Designing a minibinder for a PadR family regulator

How do you cover a surface that is partly greasy and partly polar? On this site of a PadR family transcriptional regulator from Actinomycetes, aromatic rings, leucines and valines lie among hydroxyl groups and charges. Hiding nonpolar atoms from water is favorable, but burying a polar group is costly unless it finds a new partner.

The target sequence: MQQWLATPEKPEPYLQSTLYTKVVLALLTHRDASEILDTQRSEHLRMMRILTDRKRKGDLADQLICDHALFHLEADLRWLELTAARLDKLAEAVTTR

The starting design, an 84-residue minibinder: MNERYFRRAMRLLVELIEEIAEYIEEESARSNLEPILEELIEYLEETGISEEVERYVRRLRRYLEEGDDDAFRRYVRRFRRYLQ

Here is the predicted structure of the unmutated complex.
Amino acid sequence: MQQWLATPEKPEPYLQSTLYTKVVLALLTHRDASEILDTQRSEHLRMMRILTDRKRKGDLADQLICDHALFHLEADLRWLELTAARLDKLAEAVTTR
Amino acid sequence: MNERYFRRAMRLLVELIEEIAEYIEEESARSNLEPILEELIEYLEETGISEEVERYVRRLRRYLEEGDDDAFRRYVRRFRRYLQ
């Protein structure tokens, strides 16, 4: 069970919902919610590096496919950064206001 | 953790579970729901904070295991209403 919290998620359409669930569960169980977001950010950056390398080595079709995936990963990263910055407020919203 | 914090956290979790359940036909969404429910059950067993909430979560796990997606979605909504 603890292993699931530490395992990064694939960038699925419901990624946000899964990550929020992990964050709330970490808060309930007194675990490090920011570590979950940091681990996910690191995995996203790793995937972006792979796509960037593939784009550099590929033809035009590869470049278009990689660019589309890179844009989606970048949007996920912005959400991860915003969520990490709001962790204190999320903890407060769940407990008092 | 007090009861007010617990109830707010559970309302948020159930909303998030409902959002994931919209994709329940997909294997990846199902594989996400399983550990969420298991983690919740472990937490509820350890703390003993609410036997009623534990019963709701255990029923959701059962529907997920049985593959009854319609029952799962209906019961998540019922659970959400209970927490209101």

Every structure and every change in binding described here is a computer prediction, with no laboratory measurement behind it. Each round makes one mutation in the best binder so far, called the parent.

1. What does R8Y do in the binder's first helix? The ranking hardly moves, and the parent keeps R8. The mutation trades a flexible, positively charged side chain for an aromatic ring, but neither version has a reliable placement on the target, so there are no contacts to interpret.

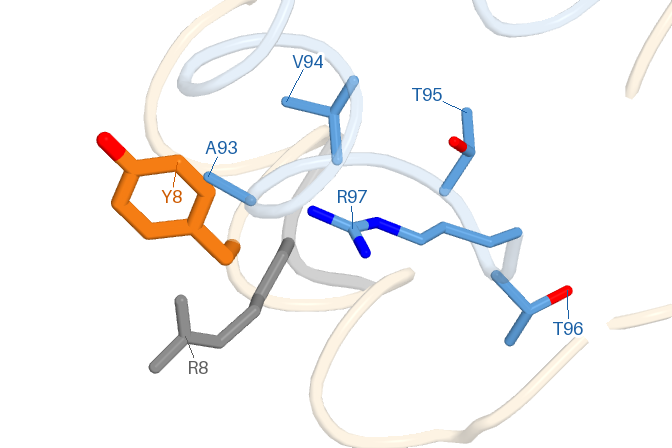
R8Y near target A93 through R97, with the old side chain in gray, the new one in orange and target residues in blue. These views use one predicted model apiece and draw its polar contacts as dashes; the discussion ignores those that don't recur across predictions.

2. And Y43F, in the second helix? The predicted effect is neutral, so Y43 stays. Phenylalanine keeps the ring and drops the hydroxyl. With or without that group, it remains uncertain how the binder sits on the target.

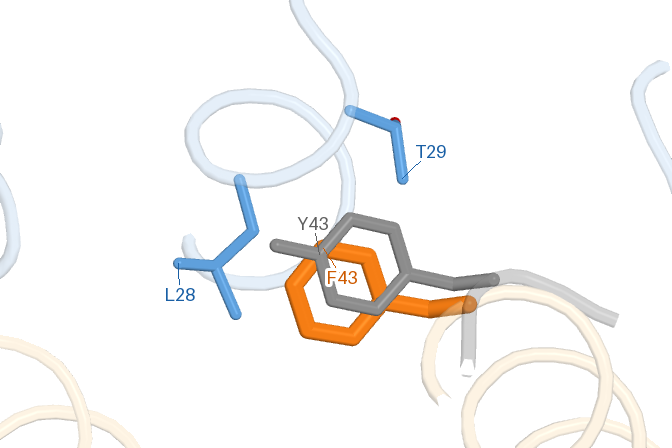
Y43F beside target L28 and T29.

3. What happens with I36A, on the same helix? The modelled interaction gets stronger, and this design becomes the parent. The binder now takes up a definite position, with A36 against target W4. A plausible reading is that a single methyl group lets the helix approach the large indole ring where branched isoleucine gets in the way.

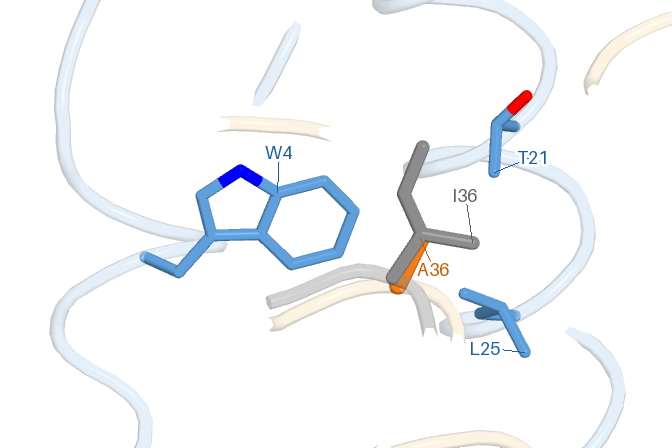
I36A with target W4, T21 and L25.

4. How does N32R fare, one turn earlier? It is predicted to bind far worse and is dropped. In the parent, N32 hydrogen-bonds to target W4 and E9 and rests against target T18; with arginine, the binder has no dependable placement. Although arginine could in principle pair with a glutamate, this spot seems to need a short amide that can both donate and accept hydrogen bonds.

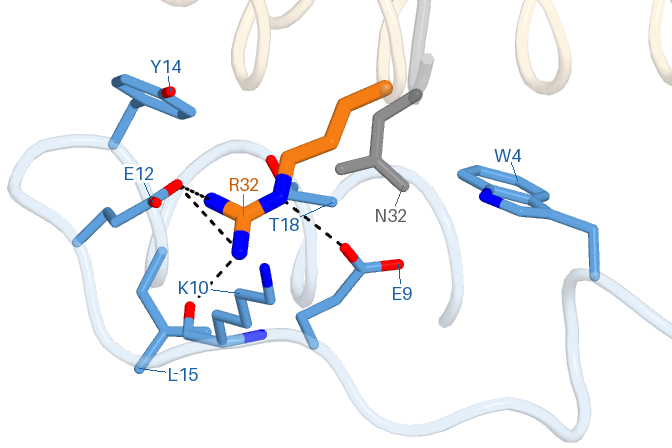
N32R among target residues including W4, E9 and T18.

5. What would you expect from E19Y, in the first helix? It ranks far lower, leaving the parent unchanged. The binder's E19 forms a hydrogen bond with target S17, whereas the tyrosine variant cannot be placed with confidence. Tyrosine can form hydrogen bonds too, but its bulky ring probably cannot present the hydroxyl where the carboxylate sits.

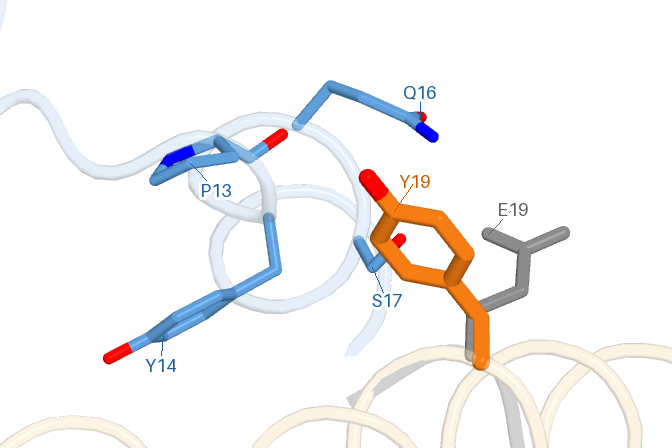
E19Y, laid onto the earlier design's pose, with target P13, Y14, Q16 and S17.

6. What about A9N, nearer the start of that helix? The predicted effect is positive, and N9 is carried forward. Alanine touches target L28 and V94. Asparagine gives up the leucine but stays against target V94 and adds a hydrogen bond to its backbone. That directional bond may hold this end of the helix better than a small nonpolar contact does.

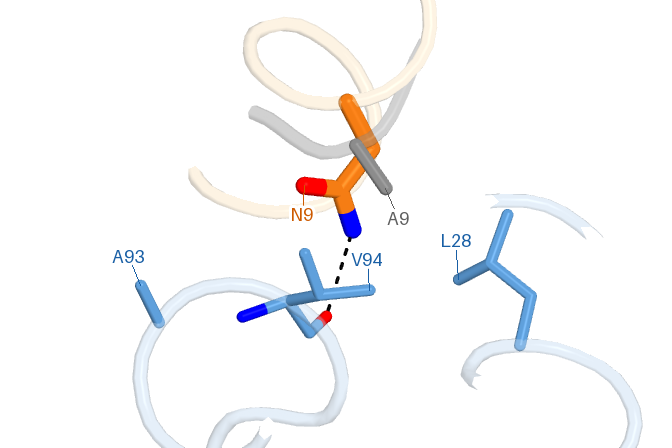
A9N with target L28, A93 and V94.

7. How does the design respond to Y23L, late in the first helix? The modelled interaction gets much weaker, so Y23 remains. The tyrosine lies against P13 and Y14 in a target loop, and with leucine the binder loses its defined position. Flat aromatic faces pair well with proline and with other rings, something a branched aliphatic group probably cannot reproduce here.

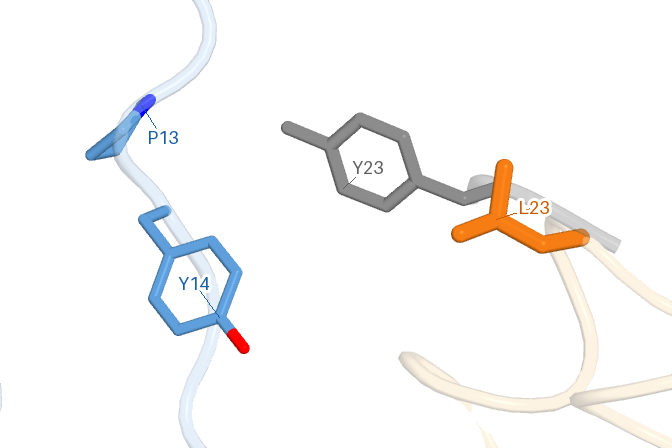
Y23L next to target P13 and Y14.

8. What follows from E39D, in the second helix? It is expected to hurt a great deal and is discarded. The binder's E39 lies along target Q2, W4 and L25 and forms a salt bridge with target R31. Aspartate has the same charge, yet no reliable complex emerges. Losing a methylene likely removes useful nonpolar surface and draws the charge toward greasy neighbors.

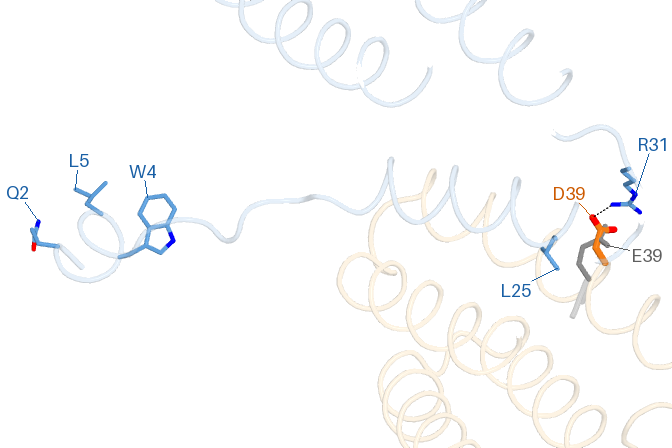
E39D with target Q2, W4, L5, L25 and R31.

9. Back at position 23, what does Y23H give? A much lower ranking, and the parent again keeps tyrosine. Histidine still meets target P13 and Y14, while binder E22 gains a salt bridge to target K10 and binder E26 comes against target Y14. However, the binder's A29 backbone loses its hydrogen bond to that tyrosine, and its N32 loses those to target W4 and E9. The smaller ring appears to shift the interface at the expense of more valuable bonds.

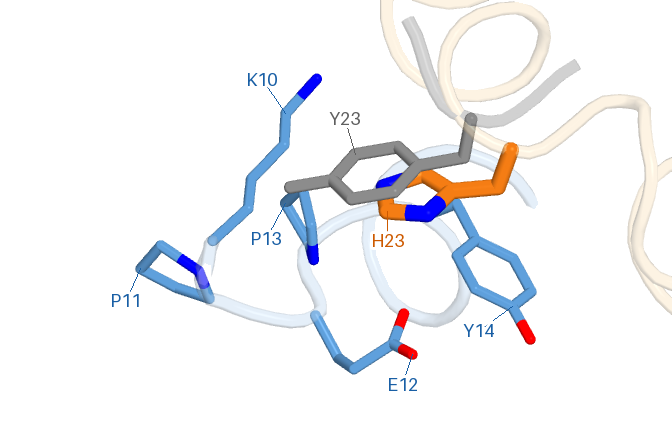
Y23H alongside target K10 through Y14.

10. Where does E39V leave the design? It is predicted to bind better and becomes the parent. Valine keeps the contacts with target W4 and L25 while giving up target Q2 and the salt bridge to target R31; binder Y43 also leaves target T29. The salt bridge thus looks dispensable. Taken with the aspartate result, this suggests that the position mainly needs hydrocarbon to lay against the tryptophan and leucine.

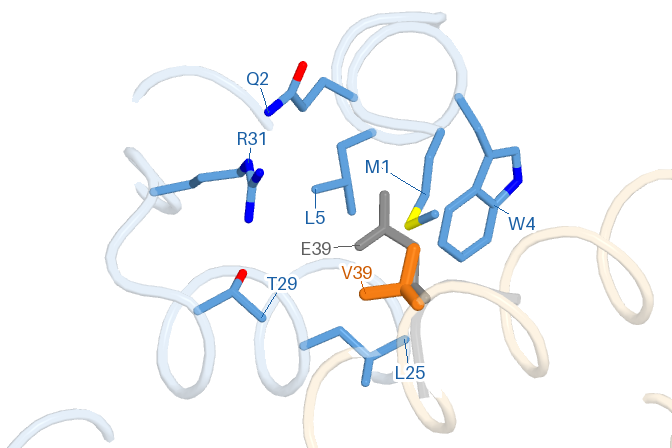
E39V among target residues including W4, L25 and R31.

11. What does A36V do, a turn away? The predicted effect is strongly negative, and alanine stays. Alanine touches target W4, and valine reaches target T21 as well. Binder L16, E38 and Y43 gain contacts with target T21, M1 and T29, respectively, but binder L13 parts from target T21 and binder L40 from target L25. Like the original isoleucine, valine seems too bulky, and may wedge apart the nonpolar surfaces around it.

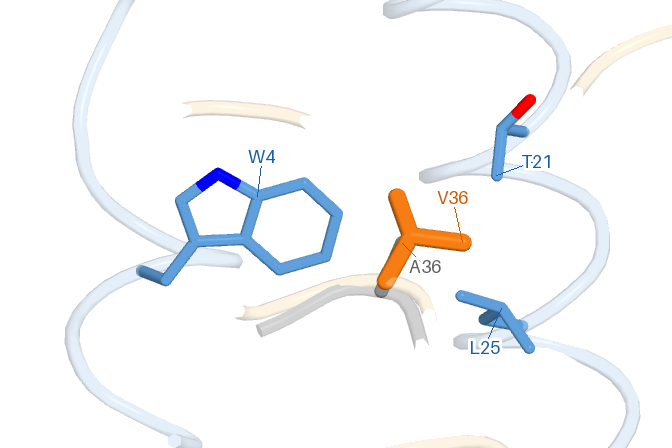
A36V with target W4, T21 and L25.

12. How about L12M, in the first helix? The modelled interaction gets weaker, so the parent retains L12. Leucine sits firmly against target Y20, while methionine only grazes target Y20 and V24. Both are hydrophobic, so the difference is probably one of shape, with the compact branch covering the ring better than a slender, flexible chain.

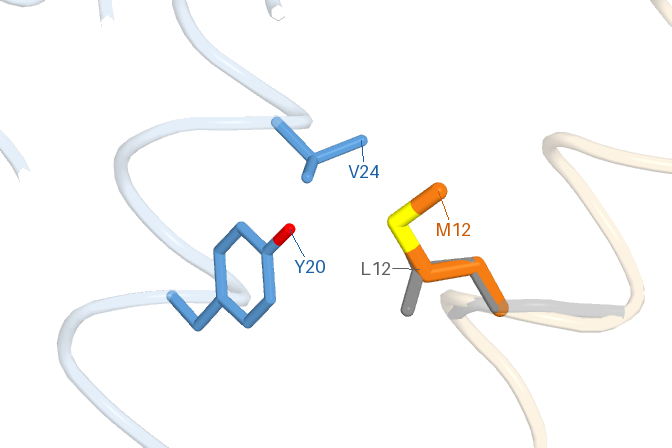
L12M beside target Y20 and V24.

13. What comes of reversing a charge with R8E? The design ranks about level with the parent, which keeps R8. Arginine only brushes target A93 at this stage, and glutamate makes no lasting contact. With so little interaction to lose, the sign of the charge appears to matter little.

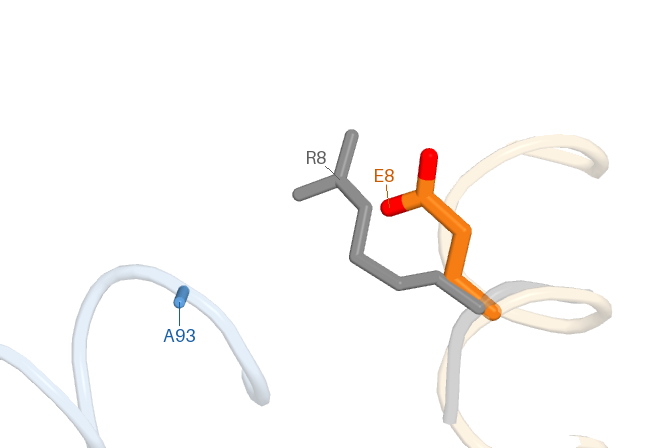
R8E near target A93.

14. And A29V, early in the second helix? This variant is predicted to bind far worse and is set aside. The binder's A29 both touches target Y14 and hydrogen-bonds to it through the backbone. Valine still touches the ring, but the bond disappears; binder V39 also loses target W4, although binder R8 settles against target A93. The added methyl groups may hold the backbone too far from its partner.

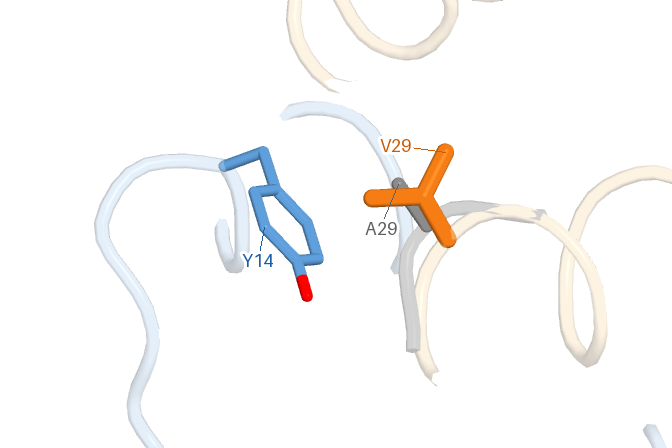
A29V next to target Y14.

15. What is the effect of E19L? It is expected to hurt, and glutamate stays. The hydrogen bond from binder E19 to target S17 gives way to a glancing contact, since leucine's side chain cannot bond to a hydroxyl. The setback is smaller than with tyrosine, but both results suggest that a well-placed acceptor matters here.

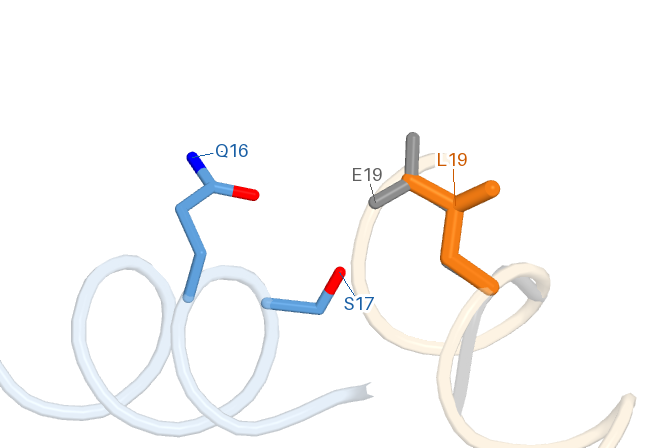
E19L with target Q16 and S17.

16. How does V39M compare with its parent? Predicted binding is about the same, so valine is retained. Methionine keeps target W4 and L25 and extends to target M1, L5, T29 and R31. Binder E26 also gains a hydrogen bond to target Y14, and binder Y43 meets target T29. The wider reach brings no clear benefit, perhaps because valine already covers the surface that counts.

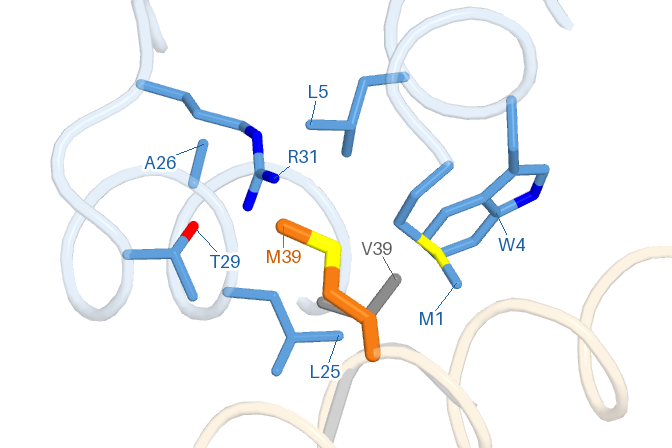
V39M among target residues including M1, W4, L5, L25, T29 and R31.

17. What happens with P35L, in the second helix? The modelled interaction is essentially unchanged, and the parent stands. Leucine leans on target W4 just as proline does. Binder E26 and N32 gain hydrogen bonds to target Y14 and T18, respectively, and binder Y43 reaches target T29. The contacts do not explain why these additions leave the ranking where it is.

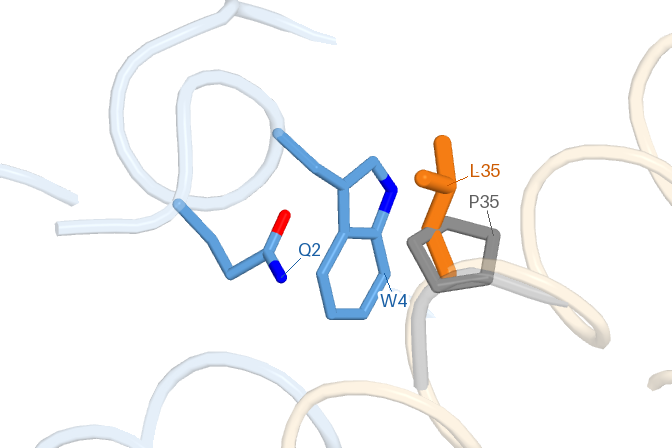
P35L with target Q2 and W4.

18. What about removing a hydroxyl with S31A? This is expected neither to help nor to hurt, and S31 remains. Serine and alanine alike only skim target W4 from this spot on the second helix, so the hydroxyl seems to have little role at the interface.

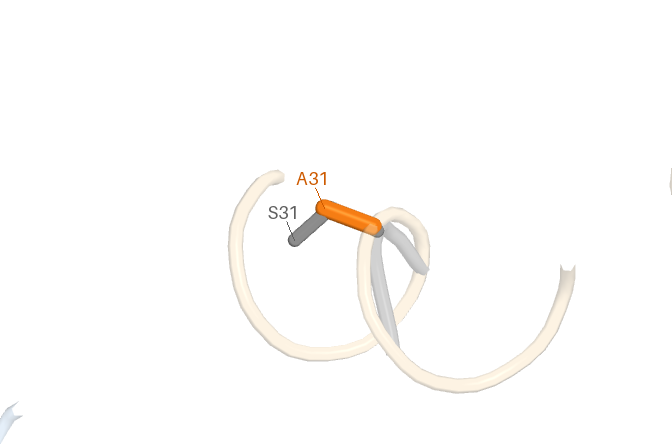
S31A, with no target residue close enough to be drawn.

19. What does P35N bring? It ranks higher and is adopted. Asparagine keeps proline's contact with target W4. Binder E26 gains a hydrogen bond to target Y14, while binder N32 gains one to target T18 and now presses against target W4. Both bonds also appear with P35L, which likewise removes the proline, so neither those bonds nor that removal is a sufficient explanation. The closer fit of binder N32 against the tryptophan may be the difference.

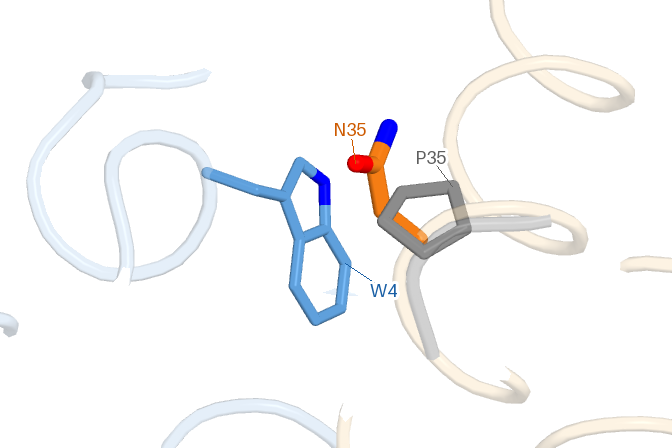
P35N beside target W4.

The best design overall carries A9N, P35N, I36A and E39V. It ranks far higher than the start, and its interface is predicted with confidence.

Its sequence: MNERYFRRNMRLLVELIEEIAEYIEEESARSNLENALEVLIEYLEETGISEEVERYVRRLRRYLEEGDDDAFRRYVRRFRRYLQ

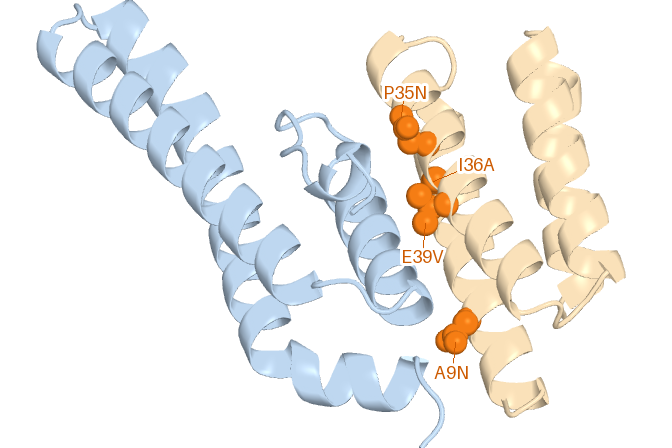
The whole final complex, with the target in pale blue, the binder in pale orange and side chains that differ from the start as orange spheres.

So what does this target want from a binder? The predictions favor a closely fitted nonpolar center built from two helices. On the binder's first helix, L12, L13, L16 and I20 cover the target helix that bears S17, T18, Y20, T21, V24 and L25, with leucine preferred to methionine at position 12. Binder Y23 lies against target P13 and Y14, where neither leucine nor histidine can stand in for it. On the second helix, the predictions favor alanine at position 36 against target W4, and a nonpolar valine or methionine at 39 against target W4 and L25. Binder L40 and Y43 continue that surface over target L25 and L28.

Around this center, the favored polar groups are those that fit a particular partner: binder N9 for the backbone of target V94, binder E19 for target S17, and binder N32 for target W4, E9 and T18. Alanine at binder position 29 allows a backbone bond to target Y14, and asparagine is the preferred residue of those tried at 35. Binder positions 8 and 31 appear indifferent to the mutations tested.

The predictions argue against branched side chains at binder positions 29 and 36, arginine at 32, aspartate at 39, and leucine or tyrosine at 19. They also caution against judging a mutation by the contacts it adds, since a variant can touch new parts of the target and still rank far lower when existing hydrogen bonds or close packing are lost.